# Mutating a minibinder against a Devosia GYD domain-containing protein

The target is a GYD domain-containing protein from Devosia sp.

Target sequence: MPKYIALIHRTDQGRKTLKDGPARLDASKSLAAKFNCTLTDFYYTVGQYDQIAIIEAPDELSAAKCKSAVEAIGAIHMSQMRLFDVDEYRAIAAAI

Starting binder: SWLAEILDNVEKAERGELSEFAIENLIVAVETYLANYPGDPDVPGWRRARERLLRALARVRAQ

Structure prediction before any mutation:
């Protein structure tokens, strides 16, 4: 199943209500499931980004709907990128 | 509080300022909270928010 990485910054609202973070994450998981997406990994980070998530989605449209729904909660803004695993990377390299 | 933010969005929904998509996603978030935090003192507020969102959703769908 296609994998995506979300590189996440908390908005001003997300920073003011950080103690609600776990509940917002639960809501994000429910929203992802609505669009047949699965949040498979989540990390709180210190550095350039505030949080990182790995999401499995059936296609790019589903991933985009999931991103839009989660951002509408108002606590985060994310940049989302398609991931290829090592076997997929080998197939790409072989075609060059 | 997150409930305060939810209530702001409920008011927007009632004024017709939110799409069907936005209202549906708010309902998912509210229902998730109620399922995971049933003992929270704010549960009555979250339940009322759900009912108001469901009413707003019905109005948008009827248009």
């Amino acid at each position: 199943m296609p994998k995506y990485i979300a590189l996440i910054h908390r908005t001003d609202q997300g920073r003011k209500t950080l103690k609600d973070g776990p509940a917002r994450l639960d809501a994000s998981k429910s929203l992802a499931a609505k669009f047949n997406c699965t949040l498979t990994d989540f990390y709180y980070t210190v550095g350039q980004y505030d949080q990182i998530a790995i999401i499995e989605a059936p296609d790019e449209l589903s991933a985009a709907k999931c991103k839009s729904a989660v951002e509408a909660i108002g606590a985060i803004h994310m940049s989302q990128m398609r991931l290829f695993d090592v076997d997929e990377y080998r197939a790409i390299a072989a075609a060059i | 509080s997150w409930l305060a933010e939810i209530l702001d969005n409920v008011e927007k929904a009632e004024r017709g300022e939110l799409s069907e998509f936005a209202i549906e996603n708010l309902i998912v978030a509210v229902e998730t909270y109620l399922a995971n935090y049933p003992g929270d003192p704010d549960v009555p507020g979250w339940r009322r928010a759900r009912e108001r969102l469901l009413r707003a959703l019905a109005r948008v769908r009827a248009q």

Every structure and binding outcome here is a computer prediction, and none has been measured experimentally.

## W2Y

Trp2, in the binder's first helix, rests against the target's Asp20, Ala23, Arg24, Ala27 and Ile73, with a backbone hydrogen bond to Asp20. For predicted binding, is a tyrosine here an improvement or a regression?

An improvement, so W2Y is carried forward. Tyr2 keeps the hydrogen bond and the contacts with Asp20, Ala23 and Arg24, but gives up Ala27 and Ile73. Binder Glu24 also loses its salt bridge to target Lys34. The smaller ring may fit more easily, though these contacts do not explain the gain.

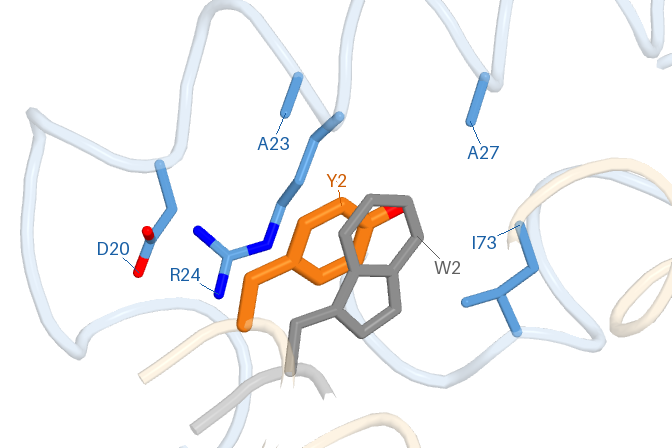
W2Y, with the old side chain gray, the new one orange, and target residues including Asp20, Ala23 and Arg24 blue. The close-ups each come from a single predicted structure, whose polar contacts are dashed; only those that persist from model to model count as bonds in the text.

## E5Y, K12S and T32H

Binder Glu5 touches target Gln13 and pairs with target Arg24, while binder Lys12 has no lasting contact. Thr32, in the binder's second helix, meets the target's Asp26, Ala27 and Ser30, hydrogen-bonding to the serine. Keep these mutations or toss them?

Toss them: predicted binding is far worse, with no reliable placement on the target. Losing the charge pair or crowding Thr32's site could each be responsible.

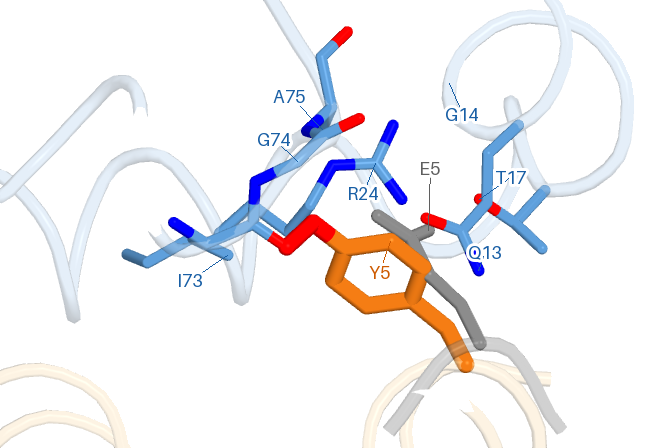
E5Y beside target Gln13, Arg24 and Ile73.

## D8W, Y33W and Y37L

The binder's Tyr33 and its loop residue Tyr37 both lean on target Ala23, and Tyr37 hydrogen-bonds to target Asp26. Binder Asp8 has no regular partner. Do these mutations improve predicted binding, or are they a liability?

They are a serious liability, leaving the bound arrangement uncertain. Leucine cannot make Tyr37's side-chain hydrogen bond, but either bulky tryptophan might also interfere.

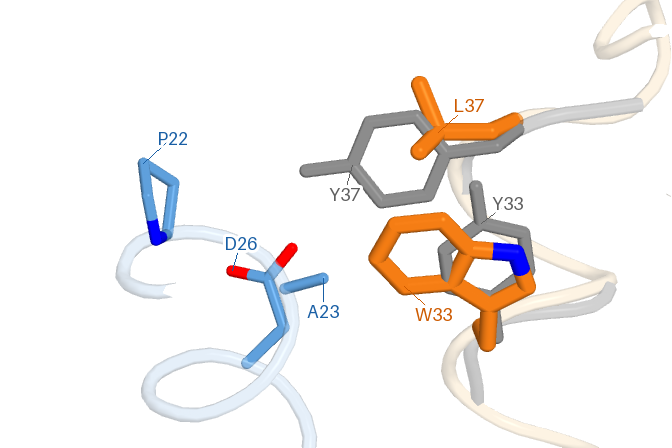
Y33W and Y37L near target Pro22, Ala23 and Asp26.

## N25I

Asn25, in the binder's second helix, sits against the target's Leu31 and Ala69 and hydrogen-bonds to its Lys34. Frankly, is isoleucine here bad news?

Yes, predicted binding suffers badly, and no dependable complex emerges. Isoleucine might seem suited to the nonpolar neighbours, but its side chain cannot accept a hydrogen bond from lysine, which probably matters.

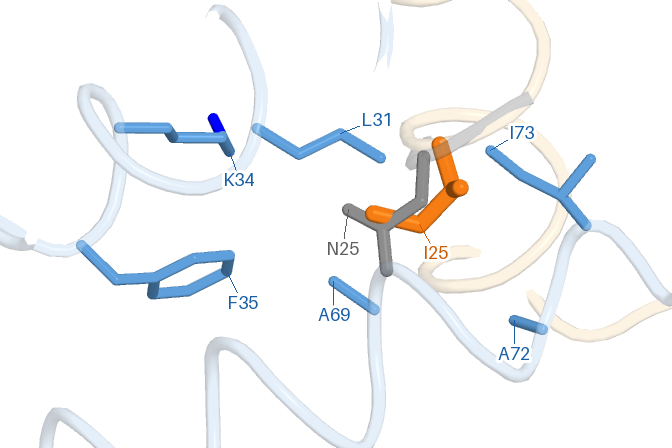
N25I among target Leu31, Lys34, Phe35 and Ala69.

## N25F, Y33I and Y37L

This mutant replaces binder Asn25, the partner of target Lys34, and both tyrosines covering target Ala23. Does it tighten or loosen the modelled complex?

It loosens it greatly, and the binder's position becomes unclear. Losing hydrogen bonds to both Lys34 and Asp26 on the target is a plausible cause.

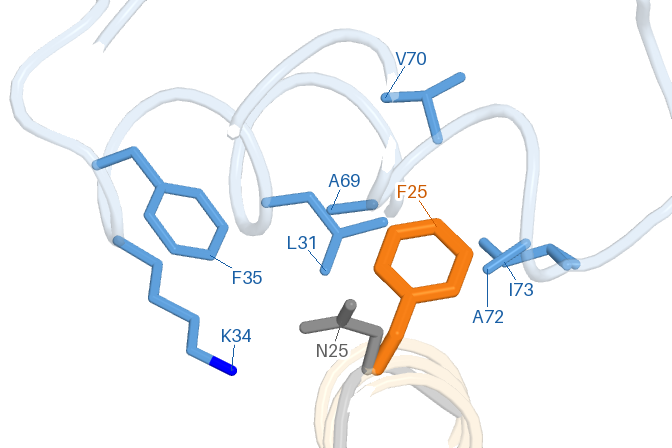
N25F with target Leu31, Lys34, Phe35 and Ile73.

## N25H

Histidine offers a polar replacement for binder Asn25, beside target Leu31, Lys34 and Ala69. Would you expect it to hold the target more firmly than the best design so far?

The predicted hold is much less firm, with no trustworthy arrangement. Polarity alone seems insufficient, and the size and geometry of asparagine's amide may count too.

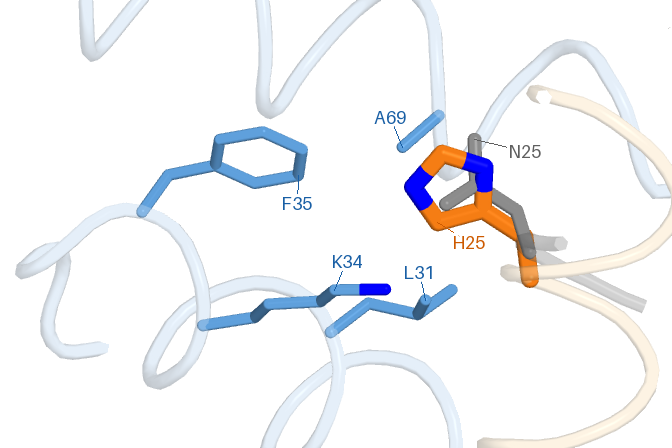
N25H beside target Leu31, Lys34, Phe35 and Ala69.

## V28S

Binder Val28, a helical turn beyond Asn25, lies against target Ser30 and Leu31. Is serine a step forward or back for predicted binding?

A long step back, and the model cannot place the binder with confidence. Small, polar serine probably covers Leu31 poorly.

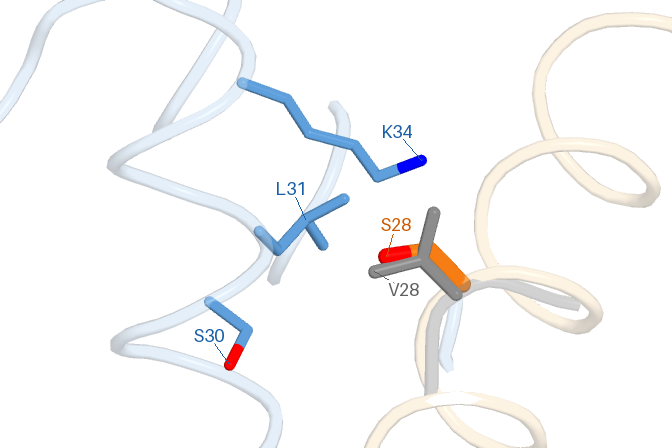
V28S near target Ser30, Leu31 and Lys34.

## N25Y, L26I and V28E

The binder's Asn25 and Val28 share target Leu31, while its Leu26 reaches target Ile73. Should these three mutations stay or go?

They go, as predicted binding drops steeply and the docking is unresolved. The mutant removes the amide and puts a charge where valine met leucine, both likely costs. The effect of L26I cannot be separated out.

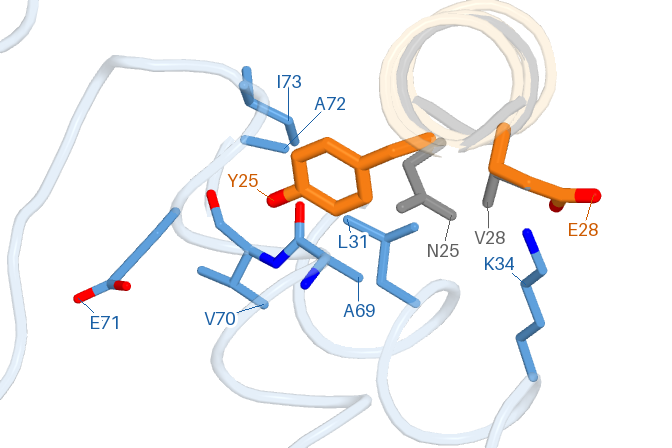
N25Y and V28E with target Leu31, Lys34 and Ala69.

## F21R and Y33M

In the binder's second helix, Phe21 contacts target Phe35, Ser68 and Ala69, and Tyr33 contacts target Ala23. Do arginine and methionine help predicted binding or hinder it?

They hinder it. Arg21 only grazes target Lys34, and Met33 hardly reaches Ala23. Binder Asn25 loses Ala69, although binder Glu24 regains its salt bridge to Lys34. Lost nonpolar packing probably outweighs that recovery.

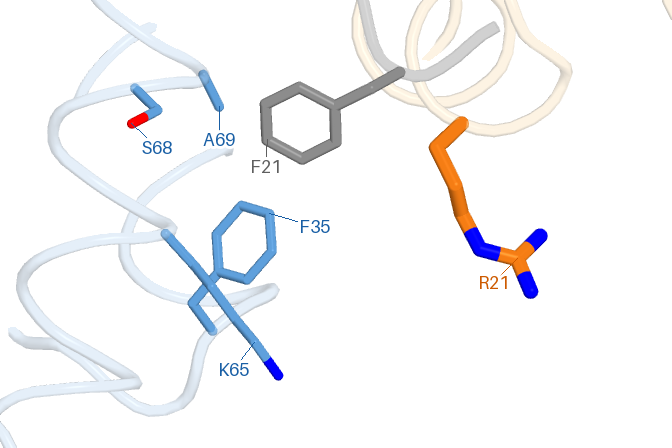
F21R near target Phe35, Lys65, Ser68 and Ala69.

## E24G and N25F

In the best design so far, Glu24 brushes target Lys34 and Asn25 hydrogen-bonds to it. Honestly, does replacing both spell trouble?

Yes, predicted binding is far weaker, without a credible bound structure. Neither new residue offers Lys34 a polar side chain, and glycine may also destabilize the helix.

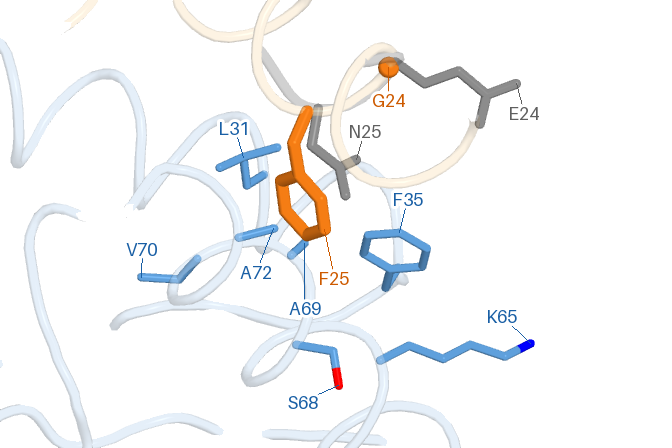
E24G and N25F with target Leu31, Phe35 and Ala69.

## V28W

Binder Val28, against target Ser30 and Leu31, now becomes tryptophan. In the model, does the complex grow tighter or looser?

Much looser, with no clear docking position. Since serine also fares badly, this site seems to need a side chain that is both compact and nonpolar.

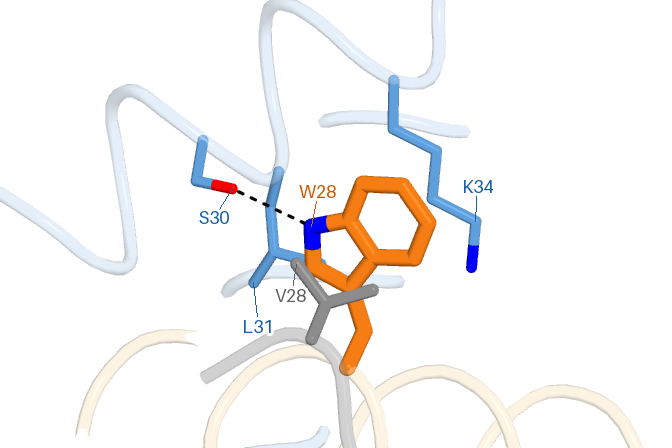
V28W beside target Ser30, Leu31 and Lys34.

## E5L and A22T

Binder Glu5 touches target Gln13 and forms a salt bridge with target Arg24, whereas binder Ala22 makes no consistent contact. Do you think this mutant grips more firmly than the best design so far?

It does in the prediction, and both mutations are carried forward. Leu5 trades the salt bridge for packing against target Ala75, keeping Gln13. Thr22 skims target Ala72, and binder Asn25 gains target Phe35. Nonpolar contact with the target's loop may be worth more than the charge pair, though neither mutation is tested alone.

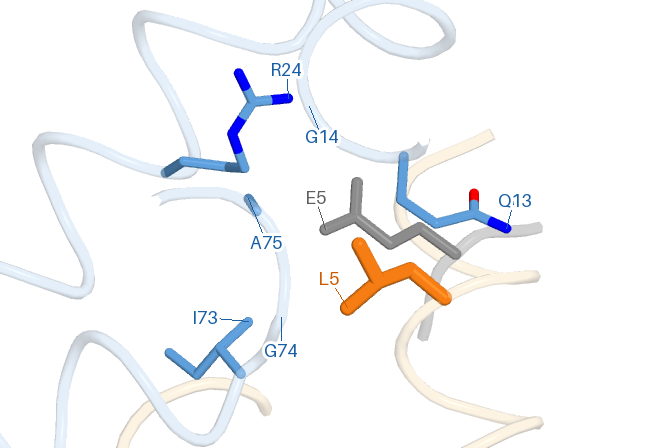
E5L among target Gln13, Arg24, Gly74 and Ala75.

## Y2H, N9I and A29R

Binder Tyr2 lies on target Asp20, Ala23 and Arg24. Binder Asn9 hydrogen-bonds to the backbone of target Ile73, and binder Ala29 lightly meets Ile73 and target Ala27. Is this mutant a predicted improvement or a regression?

A large regression, with the binder's placement in doubt. Isoleucine forfeits Asn9's hydrogen bond and arginine may crowd alanine's space, but the histidine could contribute too.

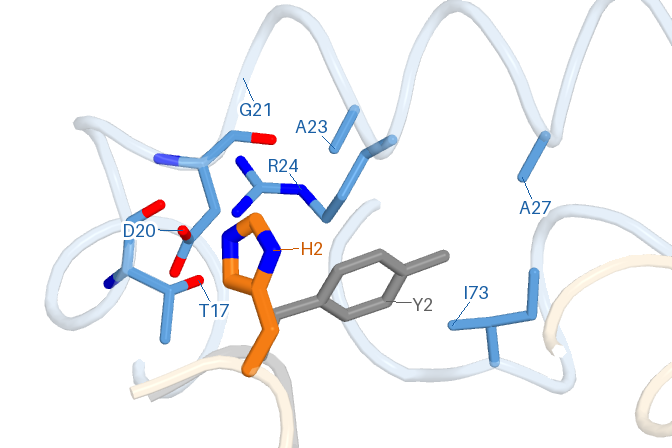
Y2H near target Asp20, Ala23 and Arg24.

## L18A, F21M and A56E

Binder Phe21 touches target Phe35, Ser68 and Ala69. Neither Leu18, in a binder loop, nor Ala56, in its third helix, steadily engages the target. Keep or toss?

Keep: predicted binding improves, and all three are carried forward. Met21 retains only Phe35, binder Asn25 loses Ala69, and Ala18 and Glu56 stay off the interface. Flexible, nonpolar methionine may suit Phe35, but the contacts leave the gain unexplained.

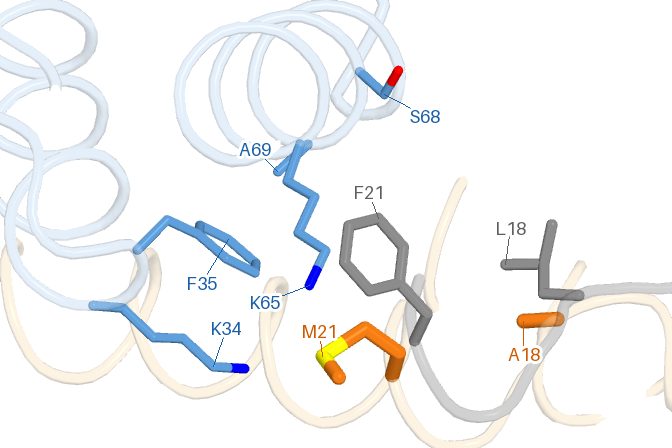
F21M and L18A with target Lys34, Phe35, Ser68 and Ala69.

## L5Y, N9L and N25A

Binder Leu5 nestles against target Gln13, Gly74 and Ala75. The binder's Asn9 and Asn25 hydrogen-bond to the target's Ile73 backbone and Lys34, respectively. Are these mutations an asset or a liability for predicted binding?

A major liability. Tyr5 hydrogen-bonds to Ile73's backbone, Leu9 scarcely reaches Ile73, and Ala25 touches target Leu31 and Ala69. Binder Met21 leaves target Phe35 for Ser68 and Ala69, and binder Tyr37 loses its bond to target Asp26. The new contacts apparently cannot repay the lost hydrogen bonds.

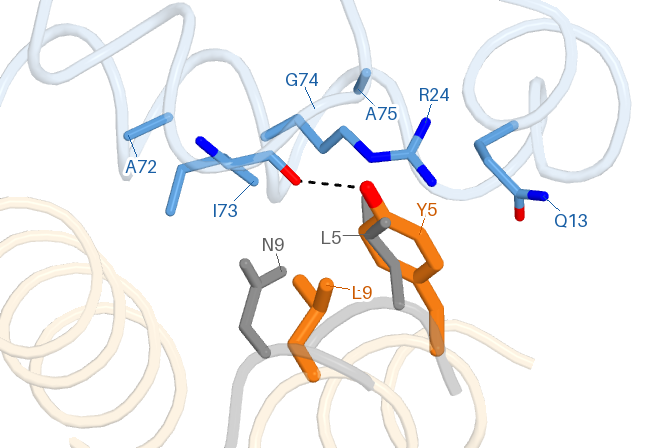
L5Y and N9L near target Gln13, Ile73 and Ala75.

## L5Y, N25A and A29M

Binder Leu5 adjoins the target's loop, binder Asn25 meets target Leu31, Lys34 and Phe35, and binder Ala29 just reaches target Ala27 and Ile73. Plainly put, is this mutant bad news?

Yes, predicted binding falls sharply. All three new side chains press on Ile73, with Tyr5 bonding to its backbone and Met29 also covering Ala27. Yet the hydrogen bonds from Asn25 to Lys34 and from binder Tyr37 to target Asp26 disappear, suggesting that extra packing is a poor substitute.

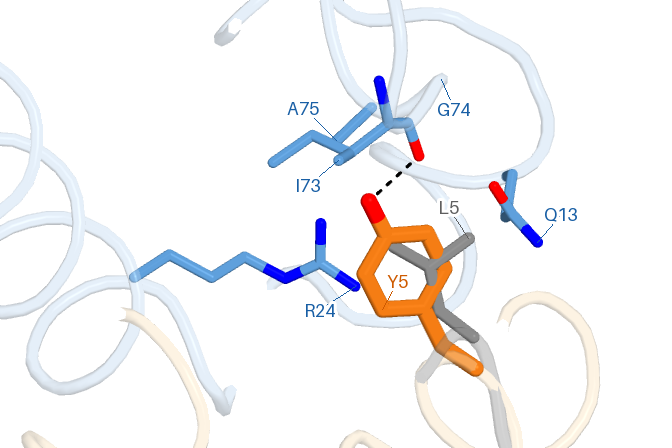
L5Y beside target Gln13, Arg24 and Ile73.

## N9Y, N25L and A29S

The binder's Asn9 bonds to target Ile73, its Asn25 bonds to target Lys34, and its Ala29 grazes target Ala27 and Ile73. Does replacing them tighten or loosen the computed complex?

It loosens it severely, leaving no reliable contacts to inspect. Removing both hydrogen-bonding amides is a likely reason.

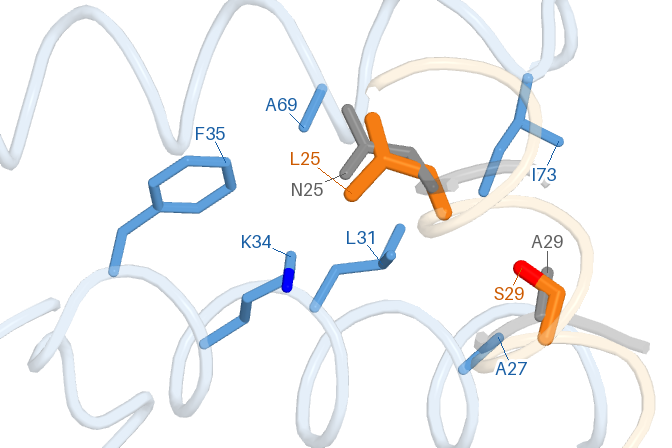
N25L and A29S with target Ala27, Leu31, Lys34 and Ile73.

## The final design and what the target favors

The best design overall carries W2Y, E5L, L18A, F21M, A22T and A56E, and is predicted to bind far better than the start, with a confidently modelled interface.

Final binder: SYLALILDNVEKAERGEASEMTIENLIVAVETYLANYPGDPDVPGWRRARERLLRELARVRAQ

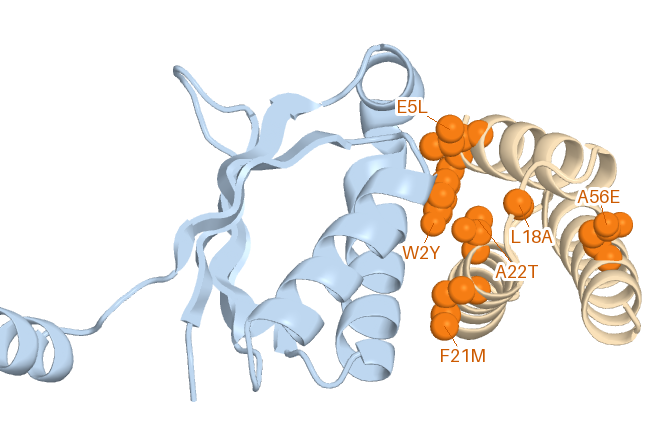
The final complex, with the target pale blue, the binder pale orange and side chains that differ from the start as orange spheres.

On the binder's first helix, the predictions favor tyrosine at position 2 against target Asp20, Ala23 and Arg24. With evidence only from combined mutations, they also favor leucine at 5 by target Gln13, Gly74 and Ala75, and asparagine at 9 for target Ile73's backbone.

The clearest preferences lie on the second helix: asparagine at 25, bonding to target Lys34, and compact, nonpolar valine at 28, against target Ser30 and Leu31. Methionine at 21 supplies nonpolar contact with target Phe35. Further along, the binder keeps Thr32 bonded to target Ser30, Asn36 and Tyr37 bonded to target Asp26, and Tyr33 on target Ala23.

The predictions argue against replacing Asn25, putting a polar or bulky residue at 28, or trading hydrogen-bonding side chains at 9 and 37 for more packing. More tentatively, they discourage a positive charge at 21.